The target is a cytoplasmic protein from Bacteria candidate phyla, possibly a single domain of it.

Target sequence: MTKVLFYVYEEADMCLQHVFLYLKELNRQKIEARMILEGKAAGLLATLAGRPRSLEKHLFEARDKGWILGVCKACAVVMKAVEATQKEFIPLLDEMDGHAPLARFVAEGWTIIKF

Starting binder: MEELLKEAKELLERIERLFEEGGSRFDGQDIALEFILEQMEEAMSEGDEEEFERALRFFYRMARNALEEFERQ

This is the structural model for those sequences.
């Protein structure tokens, strides 16, 4: 059963918009798709006020659907986004030395797509 | 707060059983619901009723979303 996991490092609005569009298309087509925010994108929740409202709406729709597995905790610390992320009930992942894991998802058979 | 937390945990266990018995995947929703329960537990230990109520309301919204997805399968 095909399932896709996006590791999103890029924070540019256009990149994020495409990730949310892919999430919606894949899940609509019954292909499970999820995302993890890391690197610069781990700051997303702390920078929402300066981003398009459409992006904010996509983010919260994805959160409500359970499509956001989480944000890399170590990266969120660097980007000063820990509290903002917790406030929106988005998990902070630290399984791999304080970072979001990769090996577990590969072992579970996720197709990894990095942005 | 303690009784409401217990009820929320029982609901998650029931949802998990439904997905398992139906042969459906529960990837992502389980992580989110478990995280929210942790936030509720932390708020309760701190005596933060406002945060507890906010997390509880979000928990039930997410649980409803999971059940609606299950029913559409």
């Amino acid at each position: 059963m095909t399932k896709v996991l996006f590791y999103v490092y890029e924070e540019a609005d256009m990149c994020l918009q495409h990730v949310f569009l892919y999430l919606k298309e894949l899940n609509r087509q019954k292909i499970e798709a999820r995302m993890i925010l890391e690197g610069k994108a781990a700051g997303l929740l702390a920078t929402l006020a300066g981003r398009p409202r459409s992006l904010e709406k996509h983010l919260f729709e994805a959160r409500d659907k359970g499509w956001i597995l989480g944000v890399c905790k170590a990266c969120a610390v660097v980007m000063k986004a820990v509290e903002a992320t917790q406030k929106e009930f988005i998990p902070l992942l630290d399984e791999m030395d304080g970072h979001a894991p990769l090996a577990r998802f590969v072992a579970e058979g996720w197709t990894i797509i990095k942005f | 707060m303690e009784e409401l937390l217990k009820e929320a945990k029982e609901l998650l266990e029931r949802i998990e059983r439904l997905f398992e018995e139906g042969g459906s995947r529960f990837d992502g929703q389980d992580i989110a619901l478990e995280f929210i329960l942790e936030q509720m537990e932390e708020a309760m230990s701190e005596g933060d009723e406002e945060e507890f109520e906010r997390a509880l309301r979000f928990f039930y919204r997410m649980a409803r979303n999971a059940l609606e997805e299950f029913e559409r399968q």

Every structure and binding outcome here comes from computation rather than experiment.

## Variant 1

The binder's Ala55 and Phe58 rest on the target's Phe89, with Phe58 also against Arg63 and Met62 against Asp64. Would you expect Ala55→Ile + Phe58→Ile + Met62→Arg to destabilise the complex?

Yes, it is predicted to be less stable, so the starting design remains the running best. No reliable binding pose emerges. Reshaping three neighbours on helix 3 may spoil its fit.

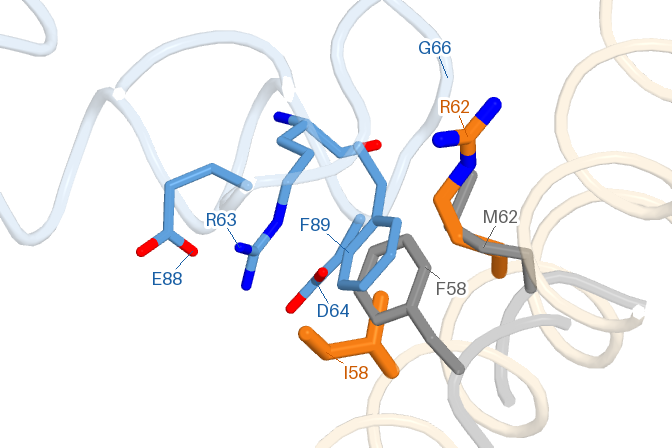
Phe58→Ile and Met62→Arg near the target's Arg63, Asp64 and Phe89, with old side chains gray, new ones orange and target residues blue. Dashes in these pictures mark polar contacts in a single prediction; the discussion ignores those that don't recur across predictions.

## Variant 2

The binder's Ala32 and Gln39 graze the target's Pro91 and Phe89 respectively, while Asn65 hydrogen-bonds to the backbone of target Asp64. Should you worry that Ala32→Ile + Gln39→Val + Asn65→Tyr might wreck binding?

No, predicted binding improves, and this becomes the running best. The binder shifts: Ile32 reaches the target's Arg63, and Tyr65 lies against Asp64 and Lys65, hydrogen-bonding to the lysine. Val39 still only brushes target Phe89. The larger side chains may fill spare room.

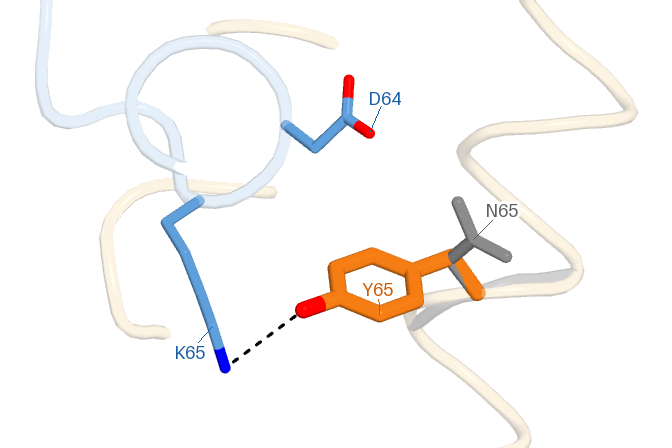
Asn65→Tyr beside the target's Asp64 and Lys65, with the old binder overlaid on the new pose.

## Variant 3

The binder's Arg25 now has no steady partner. Asp27 touches the target's Trp67 and bonds through its backbone to Arg34, while Tyr65 meets Asp64 and Lys65. Would binding be better or worse after Arg25→Pro + Asp27→Gly + Tyr65→Asn?

Better, by prediction, and all three carry forward. Gly27 keeps the backbone bond, and Asn65 recovers its original one. The binder moves again, so its Asp30 forms a salt bridge with the target's Arg104 and its Ile31 settles against Pro91 and Arg104. The altered loop may permit this seating.

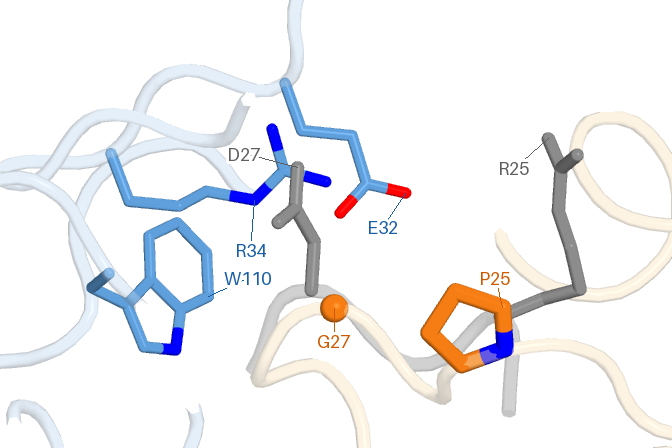
Asp27→Gly and Arg25→Pro near the target's Glu32, Arg34 and Trp110, with the old binder overlaid on the new pose.

## Variant 4

The binder's Glu42 skims the target's Gln86, and Ala55 sits on Phe89. Does Glu42→Trp + Ala55→Gly weaken or strengthen the association?

It weakens the predicted association and is dropped. Trp42 finds no lasting contact, and Gly55 hardly reaches the target's Phe89. Glycine removes a packing methyl group and tends to loosen helices, either of which could contribute.

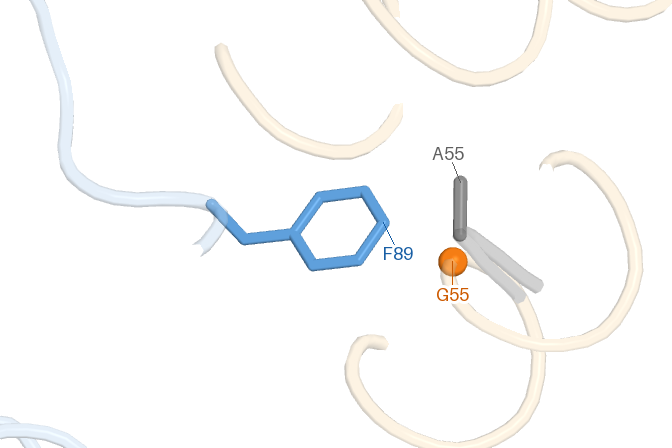
Ala55→Gly beside the target's Phe89.

## Variant 5

The binder's Phe35 lies across the target's Gln86, Phe89, Ile90 and Pro91, and Glu69 forms a salt bridge with Arg34. Is Phe35→Leu + Glu69→Gln likely to strengthen binding?

No, predicted binding is far weaker, and the running best stays. The binder has no dependable pose. Leucine may cover this patch less well than a flat ring, though the charge pair is also removed.

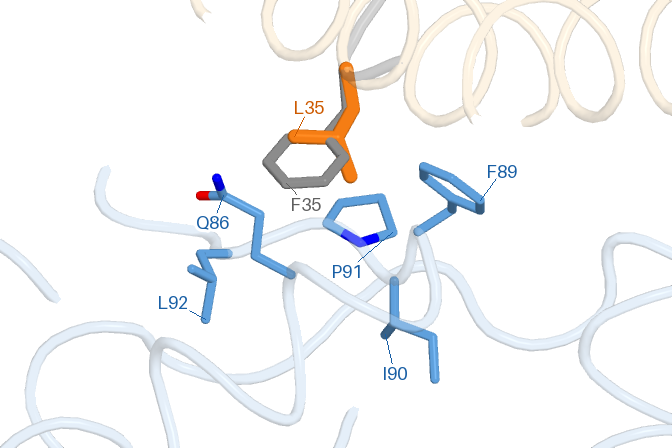
Phe35→Leu by the target's Gln86, Phe89, Ile90 and Pro91, with the variant overlaid on the earlier pose.

## Variant 6

The binder's Phe35 covers the target's Phe89–Pro91 stretch, Phe58 touches Arg63 and Phe89, and Met62 touches Asp64. Would you expect Phe35→Ala + Phe58→Tyr + Met62→Ala to destabilise the complex?

Yes, modelled stability falls sharply, and the variant is discarded. Tyr58 keeps its packing and adds a hydrogen bond to the target's Arg63, but Ala35 reaches only Pro91 and Ala62 holds nothing steadily. The lost packing probably outweighs the new bond.

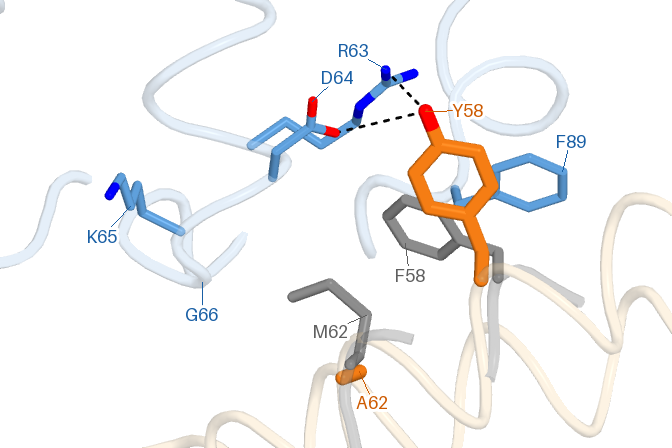
Phe58→Tyr and Met62→Ala near the target's Arg63, Asp64 and Phe89.

## Variant 7

The binder's Ile31 nestles among the target's Pro91, Arg104 and Phe105, while Ala55 meets Phe89 and Met62 meets Asp64. Is Ile31→Asp + Ala55→Met + Met62→His cause for worry?

Yes, binding is predicted to worsen greatly, so none is kept. No convincing pose is found. Burying a charge against proline and phenylalanine is usually costly, and methionine may crowd position 55.

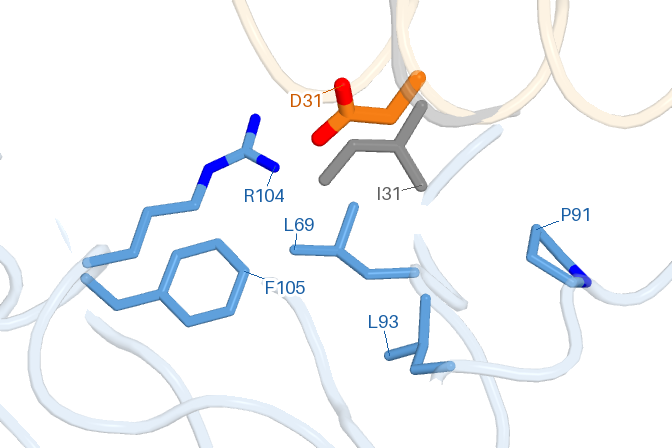
Ile31→Asp among the target's Pro91, Arg104 and Phe105, with the variant overlaid on the earlier pose.

## Variant 8

The binder's Gly27 bonds through its backbone to the target's Arg34, Phe35 covers Phe89–Pro91, and Glu51 grazes Phe89. Would the binder do better or worse after Gly27→Gln + Phe35→Leu + Glu51→Lys?

Much worse, the prediction suggests, leaving the running best unchanged. The pose is uncertain. Leu35 has now accompanied two large losses, which casts suspicion on it, although it never appears alone.

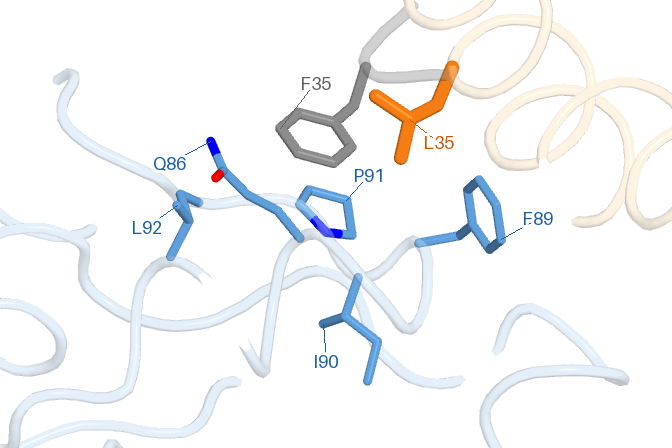
Phe35→Leu beside the target's Gln86, Phe89, Ile90 and Pro91.

## Variant 9

The binder's Pro25 brushes the target's Glu32, and Ile32 contacts Gly66 and Pro91. Arg54 lies on target Phe89 and hydrogen-bonds to the Lys87 backbone. Does Pro25→Asp + Ile32→Val + Arg54→Asp weaken or strengthen the association?

It weakens it in the model and is set aside. Asp25 pairs with the target's Lys3 but sits near the like-charged Glu32. Val32 and Asp54 make only glancing contacts, and the Lys87 bond disappears. Both may be too short.

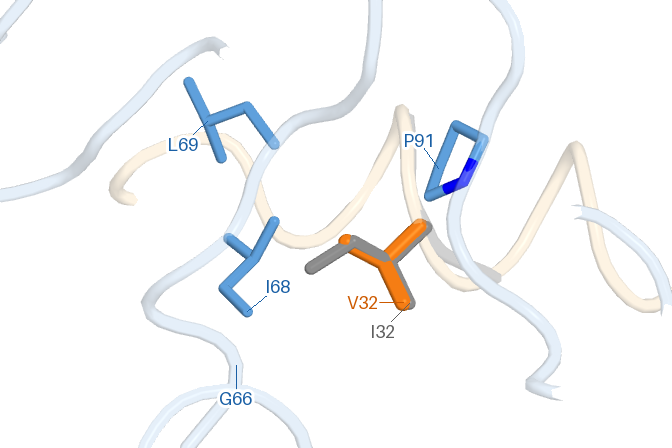
Ile32→Val near the target's Gly66, Ile68 and Pro91.

## Variant 10

The binder's Phe58 leans on the target's Arg63 and Phe89, Asn65 bonds to the Asp64 backbone, and Glu69 pairs with Arg34. Is Phe58→Ser + Asn65→Arg + Glu69→Tyr likely to strengthen binding?

No, it is expected to weaken binding greatly and goes no further. No trustworthy pose remains. Serine cannot replace a ring's packing surface, and two polar links are disturbed as well.

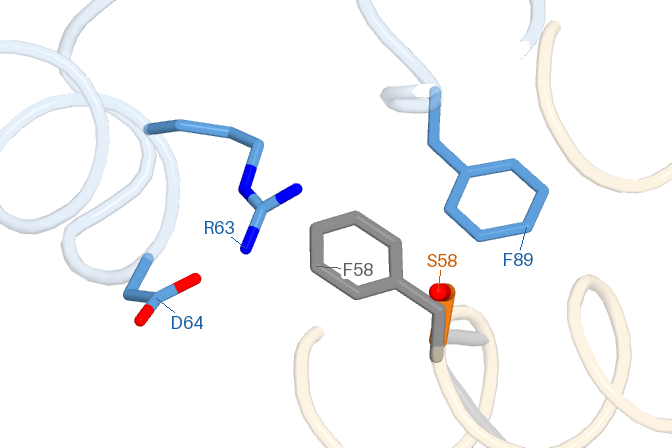
Phe58→Ser near the target's Arg63, Asp64 and Phe89, with the variant overlaid on the earlier pose.

## Variant 11

The binder's Ile31 touches the target's Pro91, Arg104 and Phe105, Met62 touches Asp64, and Glu69 pairs with Arg34. Would you expect Ile31→Phe + Met62→Tyr + Glu69→Val to destabilise the complex?

Yes, it is predicted to be far less stable, and the running best holds. The model cannot place the binder with confidence. Phenylalanine keeps position 31 hydrophobic, but the two new rings may be too bulky for their sites.

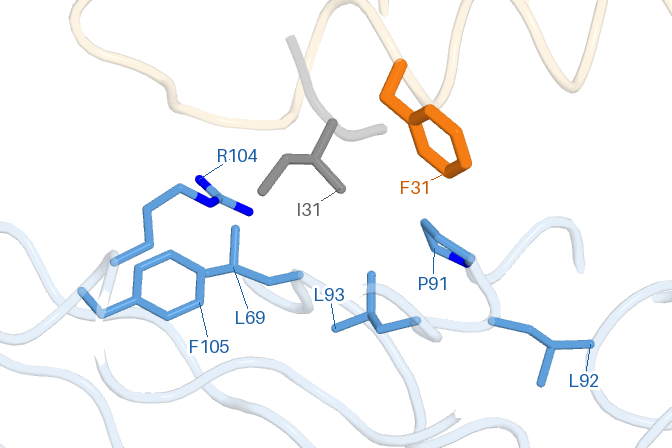
Ile31→Phe among the target's Pro91, Arg104 and Phe105.

## Variant 12

The binder's Phe35 spans the target's Gln86 and Phe89–Pro91, Ile36 skims Phe89, and Arg54 contacts Phe89 and the Lys87 backbone. Should Phe35→Asn + Ile36→Leu + Arg54→Val worry you?

Yes, predicted binding worsens, and the variant is not kept. Asn35 hydrogen-bonds to the backbone of the target's Phe89 and touches Pro91. Leu36 and Val54 both pack against that phenylalanine, but valine cannot bond to target Lys87, which may be part of the cost.

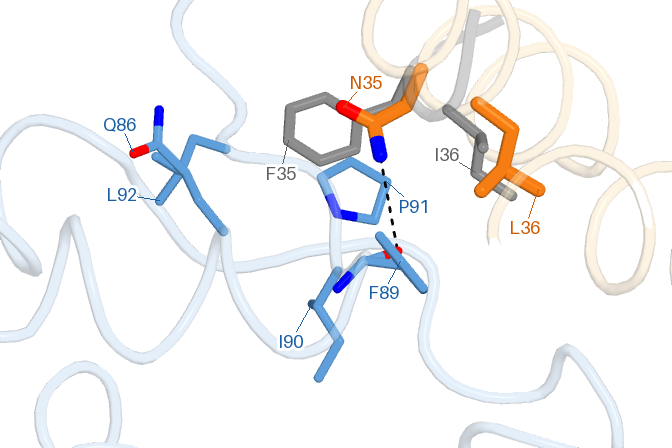
Phe35→Asn and Ile36→Leu near the target's Phe89, Ile90 and Pro91.

## Variant 13

The binder's Val39 now rests on the target's Gln86 and Phe89, and Phe58 on Arg63 and Phe89. Would binding be better or worse after Val39→Pro + Phe58→Ala?

Far worse, as modelled, so both are dropped. No credible pose appears. Proline probably disrupts helix 2, while alanine strips away the ring at position 58.

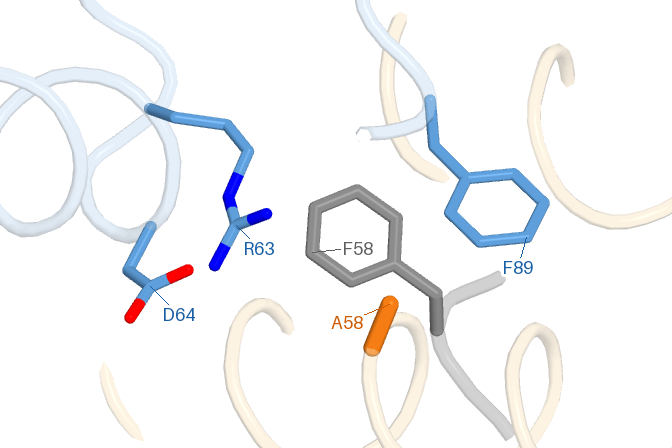
Phe58→Ala near the target's Arg63, Asp64 and Phe89.

## Variant 14

The binder's Phe35 and Val39 both contact the target's Gln86 and Phe89, with Phe35 extending to Ile90 and Pro91. Does Phe35→Asn + Val39→Arg weaken or strengthen the association?

It strengthens the predicted association, giving a new running best. Asn35 bonds to the backbone of the target's Phe89 and touches Pro91, while Arg39 lies along Gln86 and Phe89. The gain comes despite binder Glu69 losing its salt bridge.

Asparagine's amide may compensate for the missing ring with a bond that leucine and alanine side chains cannot make. Asn35 also appeared in variant 12, however, so its partners seem to matter, and neither mutation earns sole credit.

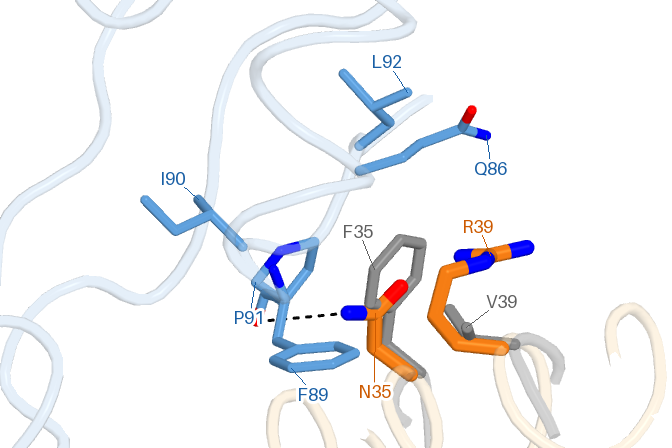
Phe35→Asn and Val39→Arg near the target's Gln86, Phe89 and Pro91.

## Variant 15

The binder's Pro25 now rests on the target's Glu32, and Arg39 on Gln86 and Phe89. Arg61 forms a salt bridge with target Asp64, close to the like-charged Arg63. Is Pro25→Arg + Arg39→Val + Arg61→His likely to strengthen binding?

No, predicted binding weakens, and the running best stands. Arg25 pairs with the target's Glu108 but approaches the positive Lys3. Val39 loses target Gln86, and His61 scarcely reaches Asp64. The new charge pair probably fails to repay these losses.

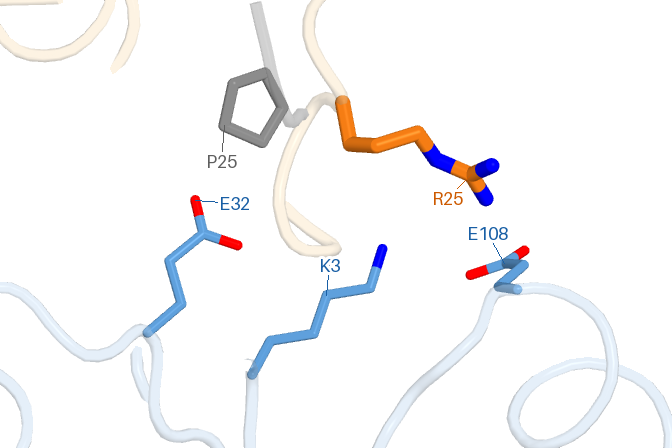
Pro25→Arg near the target's Lys3, Glu32 and Glu108.

## Variant 16

The binder's Gly28 and Glu51 graze the target's Leu69 and Phe89 respectively, while Arg54 contacts Phe89 and the Lys87 backbone. Would you expect Gly28→Ser + Glu51→Ser + Arg54→Val to destabilise the complex?

Yes, computed stability falls, and the variant is dropped. Ser28 bonds to the target's Glu32 and packs against Leu69, Ser51 has no steady partner, and Val54 keeps only Phe89. Binder Glu69 regains its salt bridge, but Gly27, Gln29 and Asp30 lose their polar links, suggesting that serine disturbs the loop.

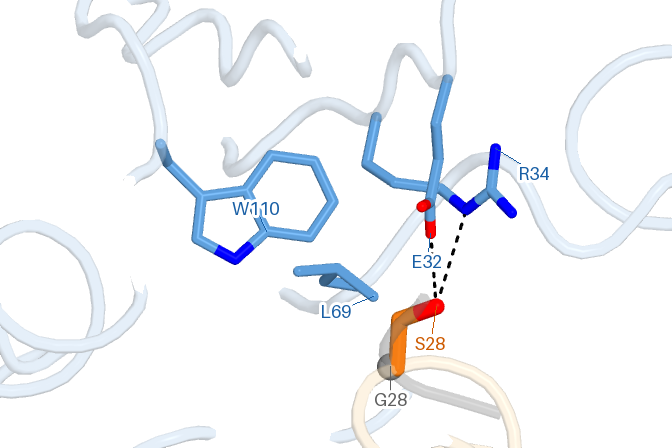
Gly28→Ser near the target's Glu32, Arg34 and Leu69.

## What this target wants

Variant 14 is the best overall, with a confidently modelled interface and predicted binding far better than the start. Its net changes are Arg25→Pro + Asp27→Gly + Ala32→Ile + Phe35→Asn + Gln39→Arg.

Final binder: MEELLKEAKELLERIERLFEEGGSPFGGQDIILENILERMEEAMSEGDEEEFERALRFFYRMARNALEEFERQ

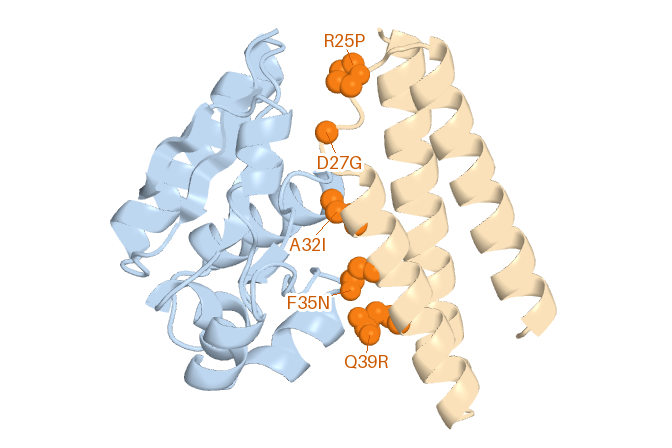
The whole final complex, with the target pale blue, the binder pale orange and side chains that differ from the start as orange spheres.

Mutations always came in groups, so preferences at single positions are inferences. The predictions favor surrounding the target's Phe89 with a small Ala55, an aromatic Phe58 and the long side chains of Arg39 and Arg54. They also favor hydrogen bonds to the target's backbone: Asn35 to Phe89 (when accompanied by Arg39), Arg54 to Lys87, Gln29 to Gly66 and Asn65 to Asp64.

Binder position 31 appears to need a medium-sized hydrophobic residue against the target's Pro91, Arg104 and Phe105, with Ile32 beside it on target Gly66. A compact binder loop of Pro25, Gly27 and Gly28 goes with a backbone bond to target Arg34 and a salt bridge from Asp30 to target Arg104. The target's Asp64 is served by the binder's positive Arg61 and flexible Met62.

The predictions argue against charge or extra bulk at binder position 31, leucine or alanine at 35, proline within helix 2, shorter side chains at 54 and losing the ring at 58. Every variant replacing Ala55 or Met62 also fared worse.